The target is a DUF6916 domain-containing protein from a Saprospiraceae bacterium.

Target sequence: MNIATFQELVGQEFKVTFSEEHEYMLTLAKVLEGNPIPELELEPYTLEFIGDVDSPVYSQGSFVVNHEKLGDMTLFLIPRQPDKNGIYYDCIVS

Starting minibinder sequence: SAEEIAEKLREIFEYGLENGPEALEEVIKEFVEIGPEIYEMDDEEMQKILYNQAKNQFLYLLKLLQ

Predicted starting complex, target first:
Amino acid sequence: MNIATFQELVGQEFKVTFSEEHEYMLTLAKVLEGNPIPELELEPYTLEFIGDVDSPVYSQGSFVVNHEKLGDMTLFLIPRQPDKNGIYYDCIVS
Amino acid sequence: SAEEIAEKLREIFEYGLENGPEALEEVIKEFVEIGPEIYEMDDEEMQKILYNQAKNQFLYLLKLLQ
């Protein structure tokens, strides 16, 4: 999936299904370019998602993430240290 | 088997941790060249999921070490 697709969706909410009864809306806060690996045709980039500060922090894993325009995606989310603004998750796309 | 490959990948991951980002980048390149078929299993969807998880863990670690 192209980085530009996600760049157009910055600021929008994505529904993440952490388990059957635990679905949360996370906001795509940033799309960060990584270092290309041209020999392997890889241009990795990072999606930074932020969840509500009052929600639980989930351990890393692959979860179904939905957006109205993209449909269902299986993304590997890695939690980061929460702060006053929320709970952060990183997803590397390559 | 998938379990044997997972064990070897963990060893390679630990090697990258001990030897820094340049060594880890070489491991990532070898892993990517093999592709999802490194997980010898019938479930193609699960094969792709496991491959993507491992690749992302390697790339995330590389990002942290740089």
């Amino acid at each position: 999936m192209n980085i530009a697709t996600f760049q157009e969706l910055v600021g929008q909410e994505f529904k993440v299904t952490f388990s059957e009864e635990h679905e949360y809306m996370l906001t795509l806060a940033k799309v960060l370019e990584g270092n290309p690996i041209p020999e392997l045709e890889l241009e990795p980039y990072t999606l930074e998602f932020i969840g509500d500060v009052d929600s639980p922090v989930y351990s890393q894993g692959s979860f179904v993430v939905n957006h109205e325009k993209l449909g269902d995606m299986t993304l590997f989310l890695i939690p980061r240290q929460p702060d006053k603004n929320g709970i952060y998750y990183d997803c590397i796309v390559s | 088997s998938a379990e044997e490959i997972a064990e070897k990948l963990r060893e390679i991951f630990e090697y990258g941790l001990e030897n820094g980002p340049e060594a880890l980048e070489e491991v990532i390149k070898e892993f990517v060249e093999i592709g999802p078929e490194i997980y010898e299993m019938d479930d193609e969807e699960m094969q792709k999921i496991l491959y993507n998880q491992a690749k992302n863990q390697f790339l995330y670690l590389l990002k942290l070490l740089q």

Every structure and binding effect described here is computed, not measured.

## Positions 57 and 59

Is it true that Q57N+L59Y strengthens predicted binding? No, it gets weaker. In the starting design's third helix, Gln57 rests against target Phe76 and Leu59 against target Ile92. The mutant cannot be placed reliably on the target, so neither swap can be singled out.

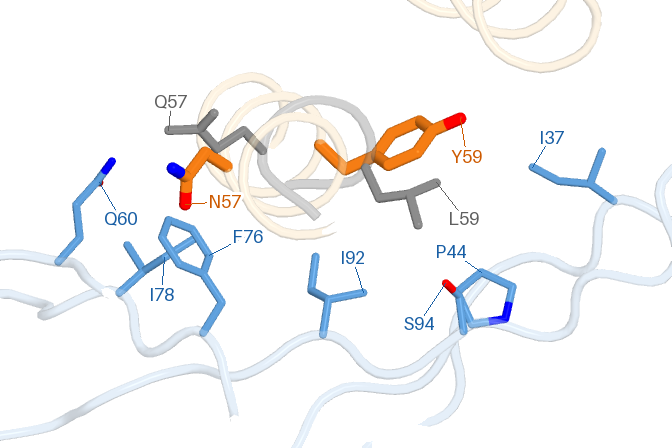
Q57N+L59Y overlaid on the earlier pose near target Phe76 and Ile92, with old side chains gray, new ones orange and target residues blue. Here and below, any dashes link polar atoms that lie close in one sampled model; only those that persist from model to model count as bonds in the text.

## Positions 14 and 53

Is E14D+Q53E favourable or unfavourable for predicted binding? Favourable, and it becomes the working design. Like the glutamine before it, Glu53 in helix 3 hydrogen-bonds to target Ser62 and touches Phe76, but it also fits more closely against Ser62. Position 14 in helix 1 has no lasting contact either way. Glu53 is the likelier contributor, though the swaps are not separated.

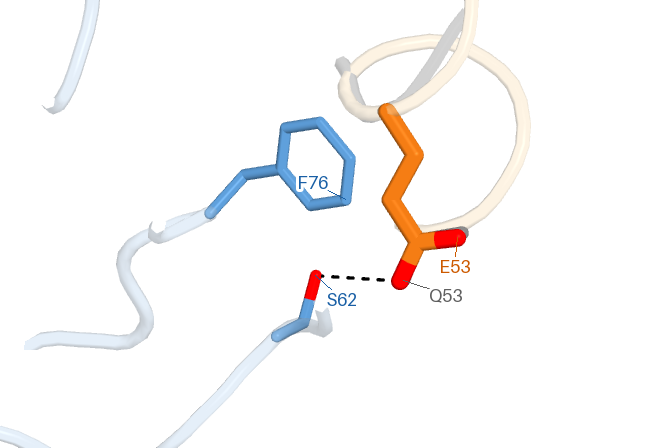
Q53E beside target Ser62 and Phe76.

## Position 39

Does Y39A raise predicted binding? It does, by a lot, and is carried forward. Neither side chain at this helix 2 position engages the target, but the binder shifts. Its Arg10 now meets target Gln60, and its Phe13 meets Gln60 and Ile78. Binder Lys29 and Val32 leave target Leu40, and binder Glu26 moves away from the like-charged target Glu39. The benefit appears to be indirect, through this repositioning.

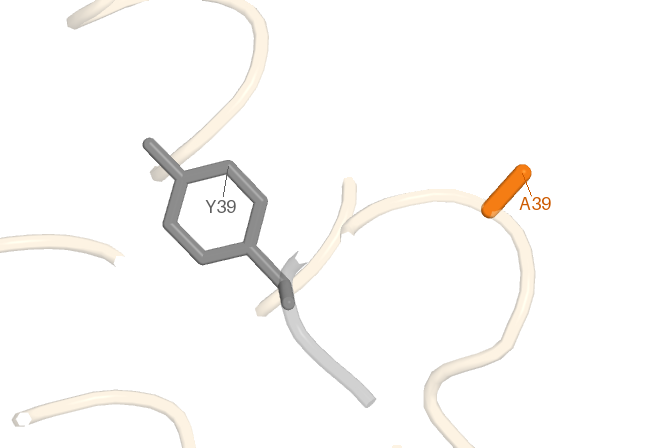
Y39A, with the old binder overlaid on the new pose.

## Positions 51, 56 and 57

Is Y51A+N56S+Q57M expected to enhance or reduce affinity? To enhance it, and all three helix 3 swaps join the working design. Position 51 stays off the target. Ser56 keeps asparagine's contact with target Phe76 but gives up Ile92, including a backbone hydrogen bond, and binder Arg10 loosens from target Gln60. Met57 may suit the Phe76 ring better than polar glutamine, but no mutant tests it alone.

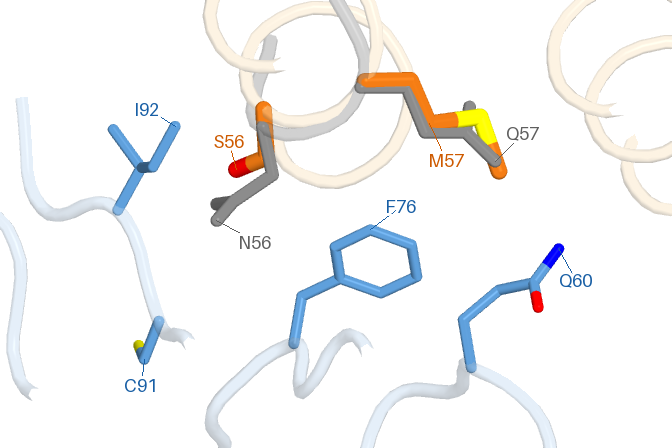
N56S and Q57M near target Phe76 and Ile92.

## Positions 53, 55 and 59

Is it true that E53R+K55R+L59F strengthens predicted binding? No, it gets much weaker. Arg53 retains the contacts with target Ser62 and Phe76, and Arg55 the hydrogen bond to target Ser94. Phe59 touches target Leu42 and Ile92, as leucine does, plus Ile37, Pro44 and Ser94. The contacts do not explain the drop, though charge reversal at 53 or crowding at 59 might.

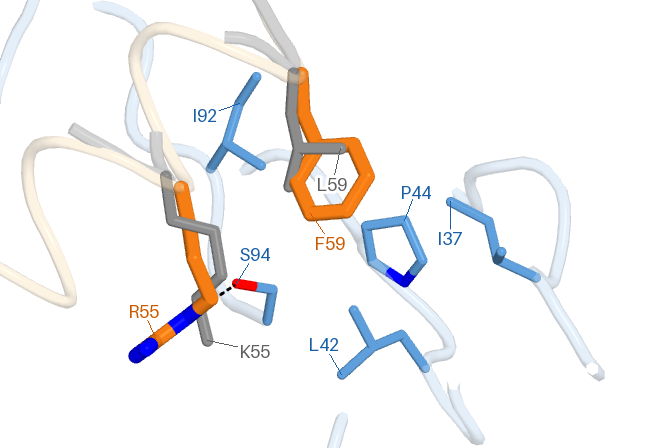
L59F and K55R near target Leu42, Ile92 and Ser94.

## Position 12

Is I12V favourable or unfavourable for predicted binding? Neither; it looks neutral, and Ile12 stays. The swap trims one carbon from a helix 1 side chain that has no persistent contact with the target.

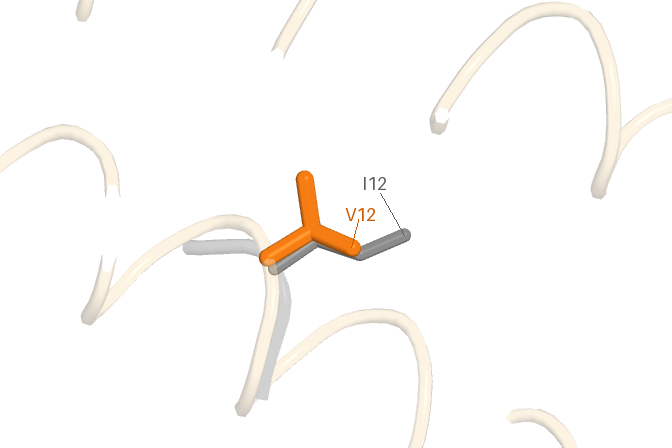
I12V, with no target residue nearby.

## Positions 10, 14 and 53

Does R10Q+D14M+E53V raise predicted binding? It doesn't; it lowers it. Positions 10 and 14 only graze target Gln60, before and after. Val53 cannot make glutamate's hydrogen bond to target Ser62 and merely brushes Ser62, Thr74 and Phe76, a plausible cause. Other contacts rearrange too: binder Phe13 trades target Ile78 for Phe76, and binder Lys55 loses its bond to target Ser94.

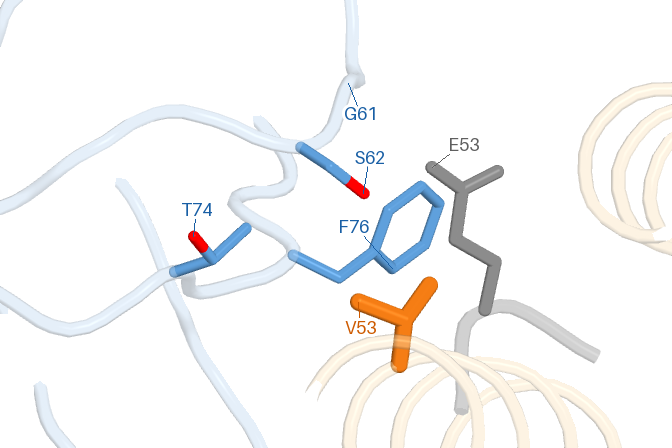
E53V near target Ser62, Thr74 and Phe76.

## Positions 49 and 53

Is I49V+E53K expected to enhance or reduce affinity? To reduce it sharply. In the working design, Ile49 only skims target Ser62, while Glu53 hydrogen-bonds to it. The mutant has no dependable docked position. Replacing a carboxylate with a positive amine is the more drastic change and the likelier cause.

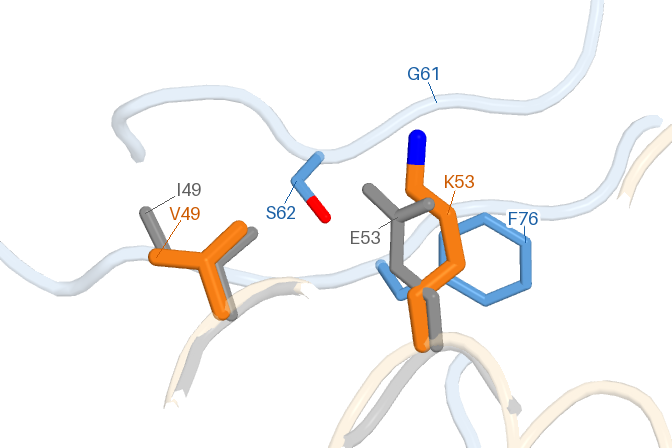
E53K+I49V overlaid on the earlier pose near target Ser62 and Phe76.

## Position 58

Is it true that F58W strengthens predicted binding? No, it is essentially unchanged, and Phe58 stays. The larger ring in helix 3 turns a glancing contact with target Leu40 into a firm one, and binder Ile49 gains target Thr74. However, binder Leu59 loses target Leu42, so the changes may cancel.

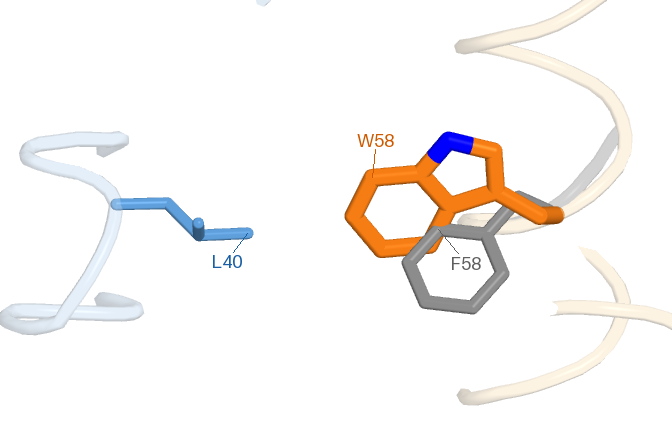
F58W beside target Leu40.

## Position 53

Is E53L favourable or unfavourable for predicted binding? Strongly unfavourable. Glu53 both bonds to target Ser62 and lies against Phe76, whereas with leucine the binder finds no reliable placement. Leucine could suit an aromatic ring but cannot hydrogen-bond through its side chain, so this lone swap suggests that the polar tip matters.

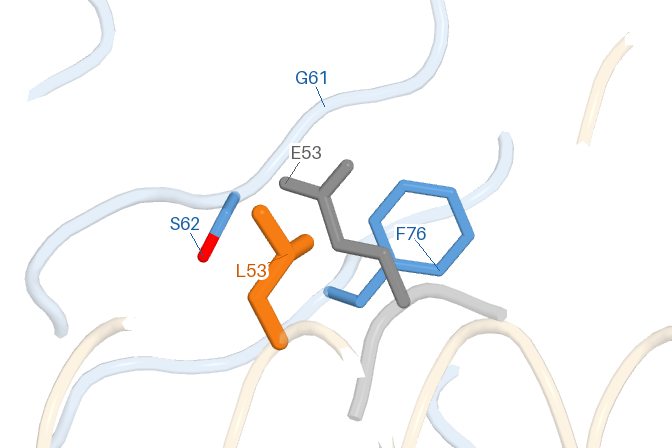
E53L near target Ser62 and Phe76.

## Positions 25, 42 and 62

Does E25P+D42S+L62K raise predicted binding? It doesn't; it lowers it greatly. None of these binder positions holds the target before or after, and the only contact lost is binder Leu59 with target Leu42. The fold may be suffering instead: proline can disrupt helix 2, and lysine replaces a hydrophobic residue in helix 3. The swap at 42 lies in a loop.

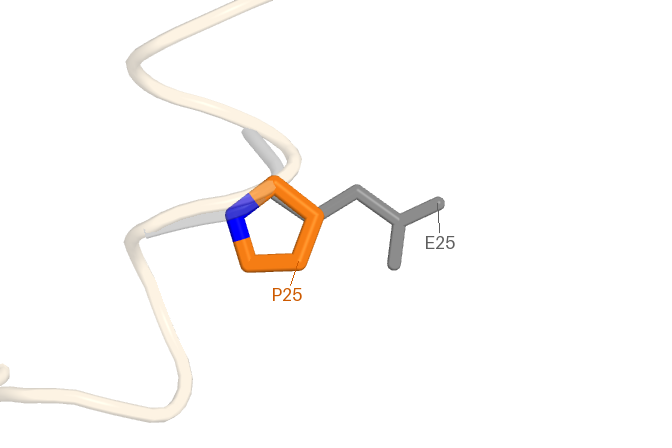
E25P, with no target residue nearby.

## Positions 53, 56 and 59

Is E53K+S56K+L59Y expected to enhance or reduce affinity? To reduce it severely. The swaps alter the residues that meet target Ser62, Phe76, Leu42 and Ile92, and no trustworthy complex emerges. Lys53 and Tyr59 each appear in an earlier weakened mutant, and Lys56 adds bulk and charge near Phe76, so any could contribute.

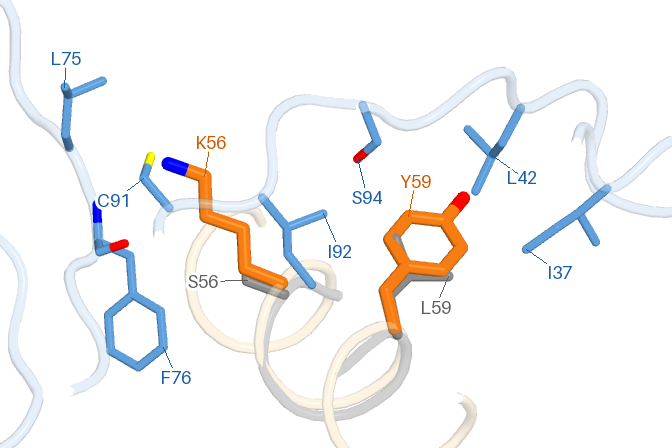
L59Y and S56K overlaid on the earlier pose near target Leu42, Phe76 and Ile92.

## Position 46

Is it true that M46D strengthens predicted binding? No, it stays about level, and Met46 remains. Neither residue keeps contact with the target from this spot in helix 3, which may be why the added charge is tolerated.

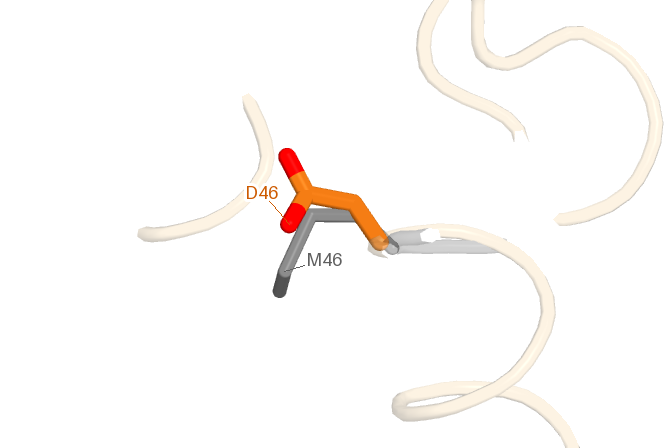
M46D, with no target residue nearby.

## Position 10

Is R10N favourable or unfavourable for predicted binding? Favourable, and it enters the working design. Long, flexible Arg10 only grazes target Gln60, while Asn10 hydrogen-bonds to it. Amides can both donate and accept hydrogen bonds, and asparagine's short reach seems to fit, since Gln10 in an earlier mutant makes no such bond.

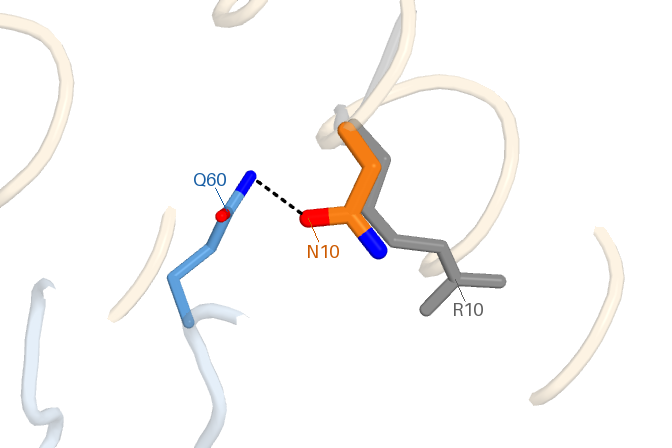
R10N beside target Gln60.

## Positions 29, 48 and 66

Does K29R+K48A+Q66N raise predicted binding? It doesn't; binding is flat, and the swaps are dropped. These positions, in helix 2, helix 3 and the tail, have no regular target partner before or after. Binder Lys55 slips off target Leu42 at no evident cost.

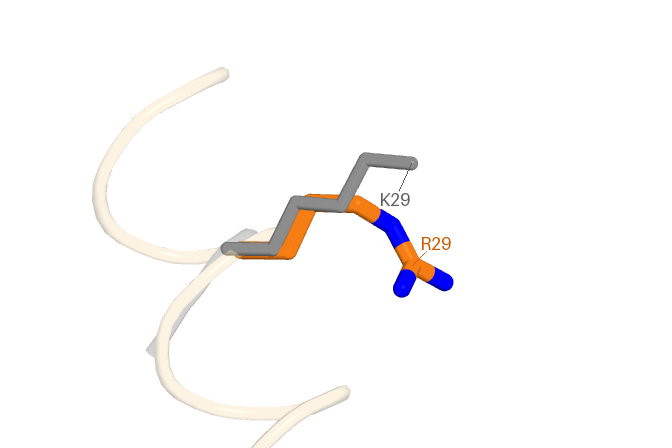
K29R, with no target residue nearby.

## Positions 49, 59 and 63

Is I49V+L59P+K63R expected to enhance or reduce affinity? To reduce it greatly. In the working design, Ile49 touches target Thr74, Leu59 sits against target Leu42 and Ile92, and Lys63 hydrogen-bonds to target Thr46. The mutant's placement is too uncertain to read. Proline is the main suspect, as it removes leucine's bulk and can kink the main binding helix.

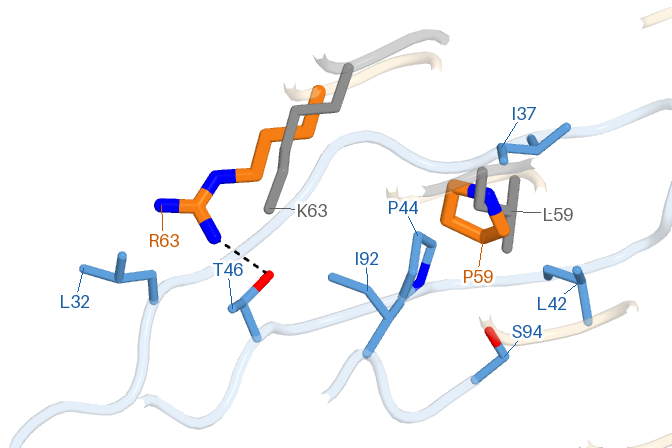
L59P and K63R near target Leu42, Thr46 and Ile92.

## Position 22

Is it true that E22Q strengthens predicted binding? No, it hardly moves, and Glu22 stays. The swap removes a charge from helix 2 at a site that does not engage the target. Binder Lys55 again loses target Leu42 without apparent harm.

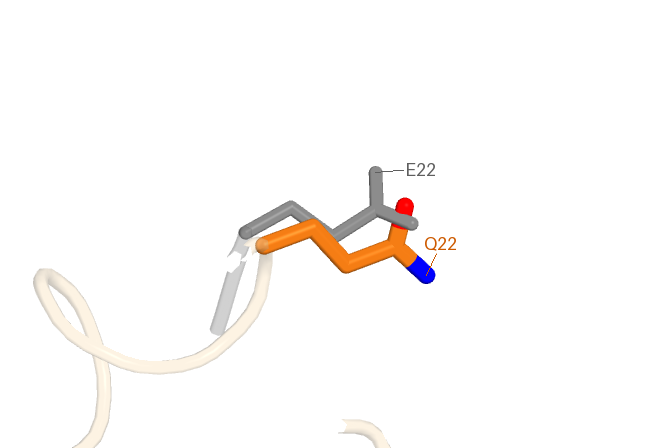
E22Q, with no target residue nearby.

## What the target wants

The best design overall carries R10N+E14D+Y39A+Y51A+Q53E+N56S+Q57M. It is predicted to bind far better than the start, with a confidently modelled interface.

Final sequence: SAEEIAEKLNEIFDYGLENGPEALEEVIKEFVEIGPEIAEMDDEEMQKILANEAKSMFLYLLKLLQ

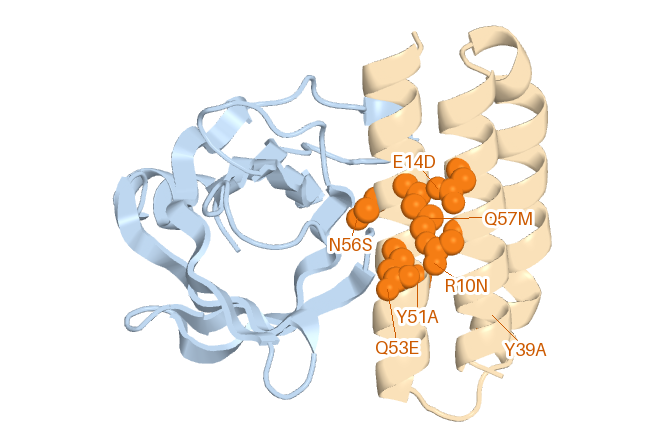
The final complex, with the target pale blue, the binder pale orange and side chains that differ from the start as orange spheres.

The predictions favor an interface carried by helix 3. Position 53 wants a hydrogen-bonding side chain, preferably glutamate, for target Ser62. Small Ser56 and hydrophobic Met57 join it around target Phe76. Hydrophobic Ile49 covers target Thr74, Leu59 covers target Leu42 and Ile92, and aromatic Tyr60 spans target Ile78, Asp90 and Ile92. Binder Lys55 and Lys63 donate hydrogen bonds to target Ser94 and Thr46, respectively.

In helix 1, the models favor short polar residues, Asn10 and Asp14, bonding to target Gln60, with binder Phe13 against target Gln60 and Ile78. They also prefer alanine to tyrosine at binder position 39, apparently for the pose it allows.

The predictions argue against nonpolar or positive residues at 53, aromatic rings at 59 and proline within the helices, although among these only Leu53 is tested alone. Extra contacts do not by themselves guarantee stronger predicted binding.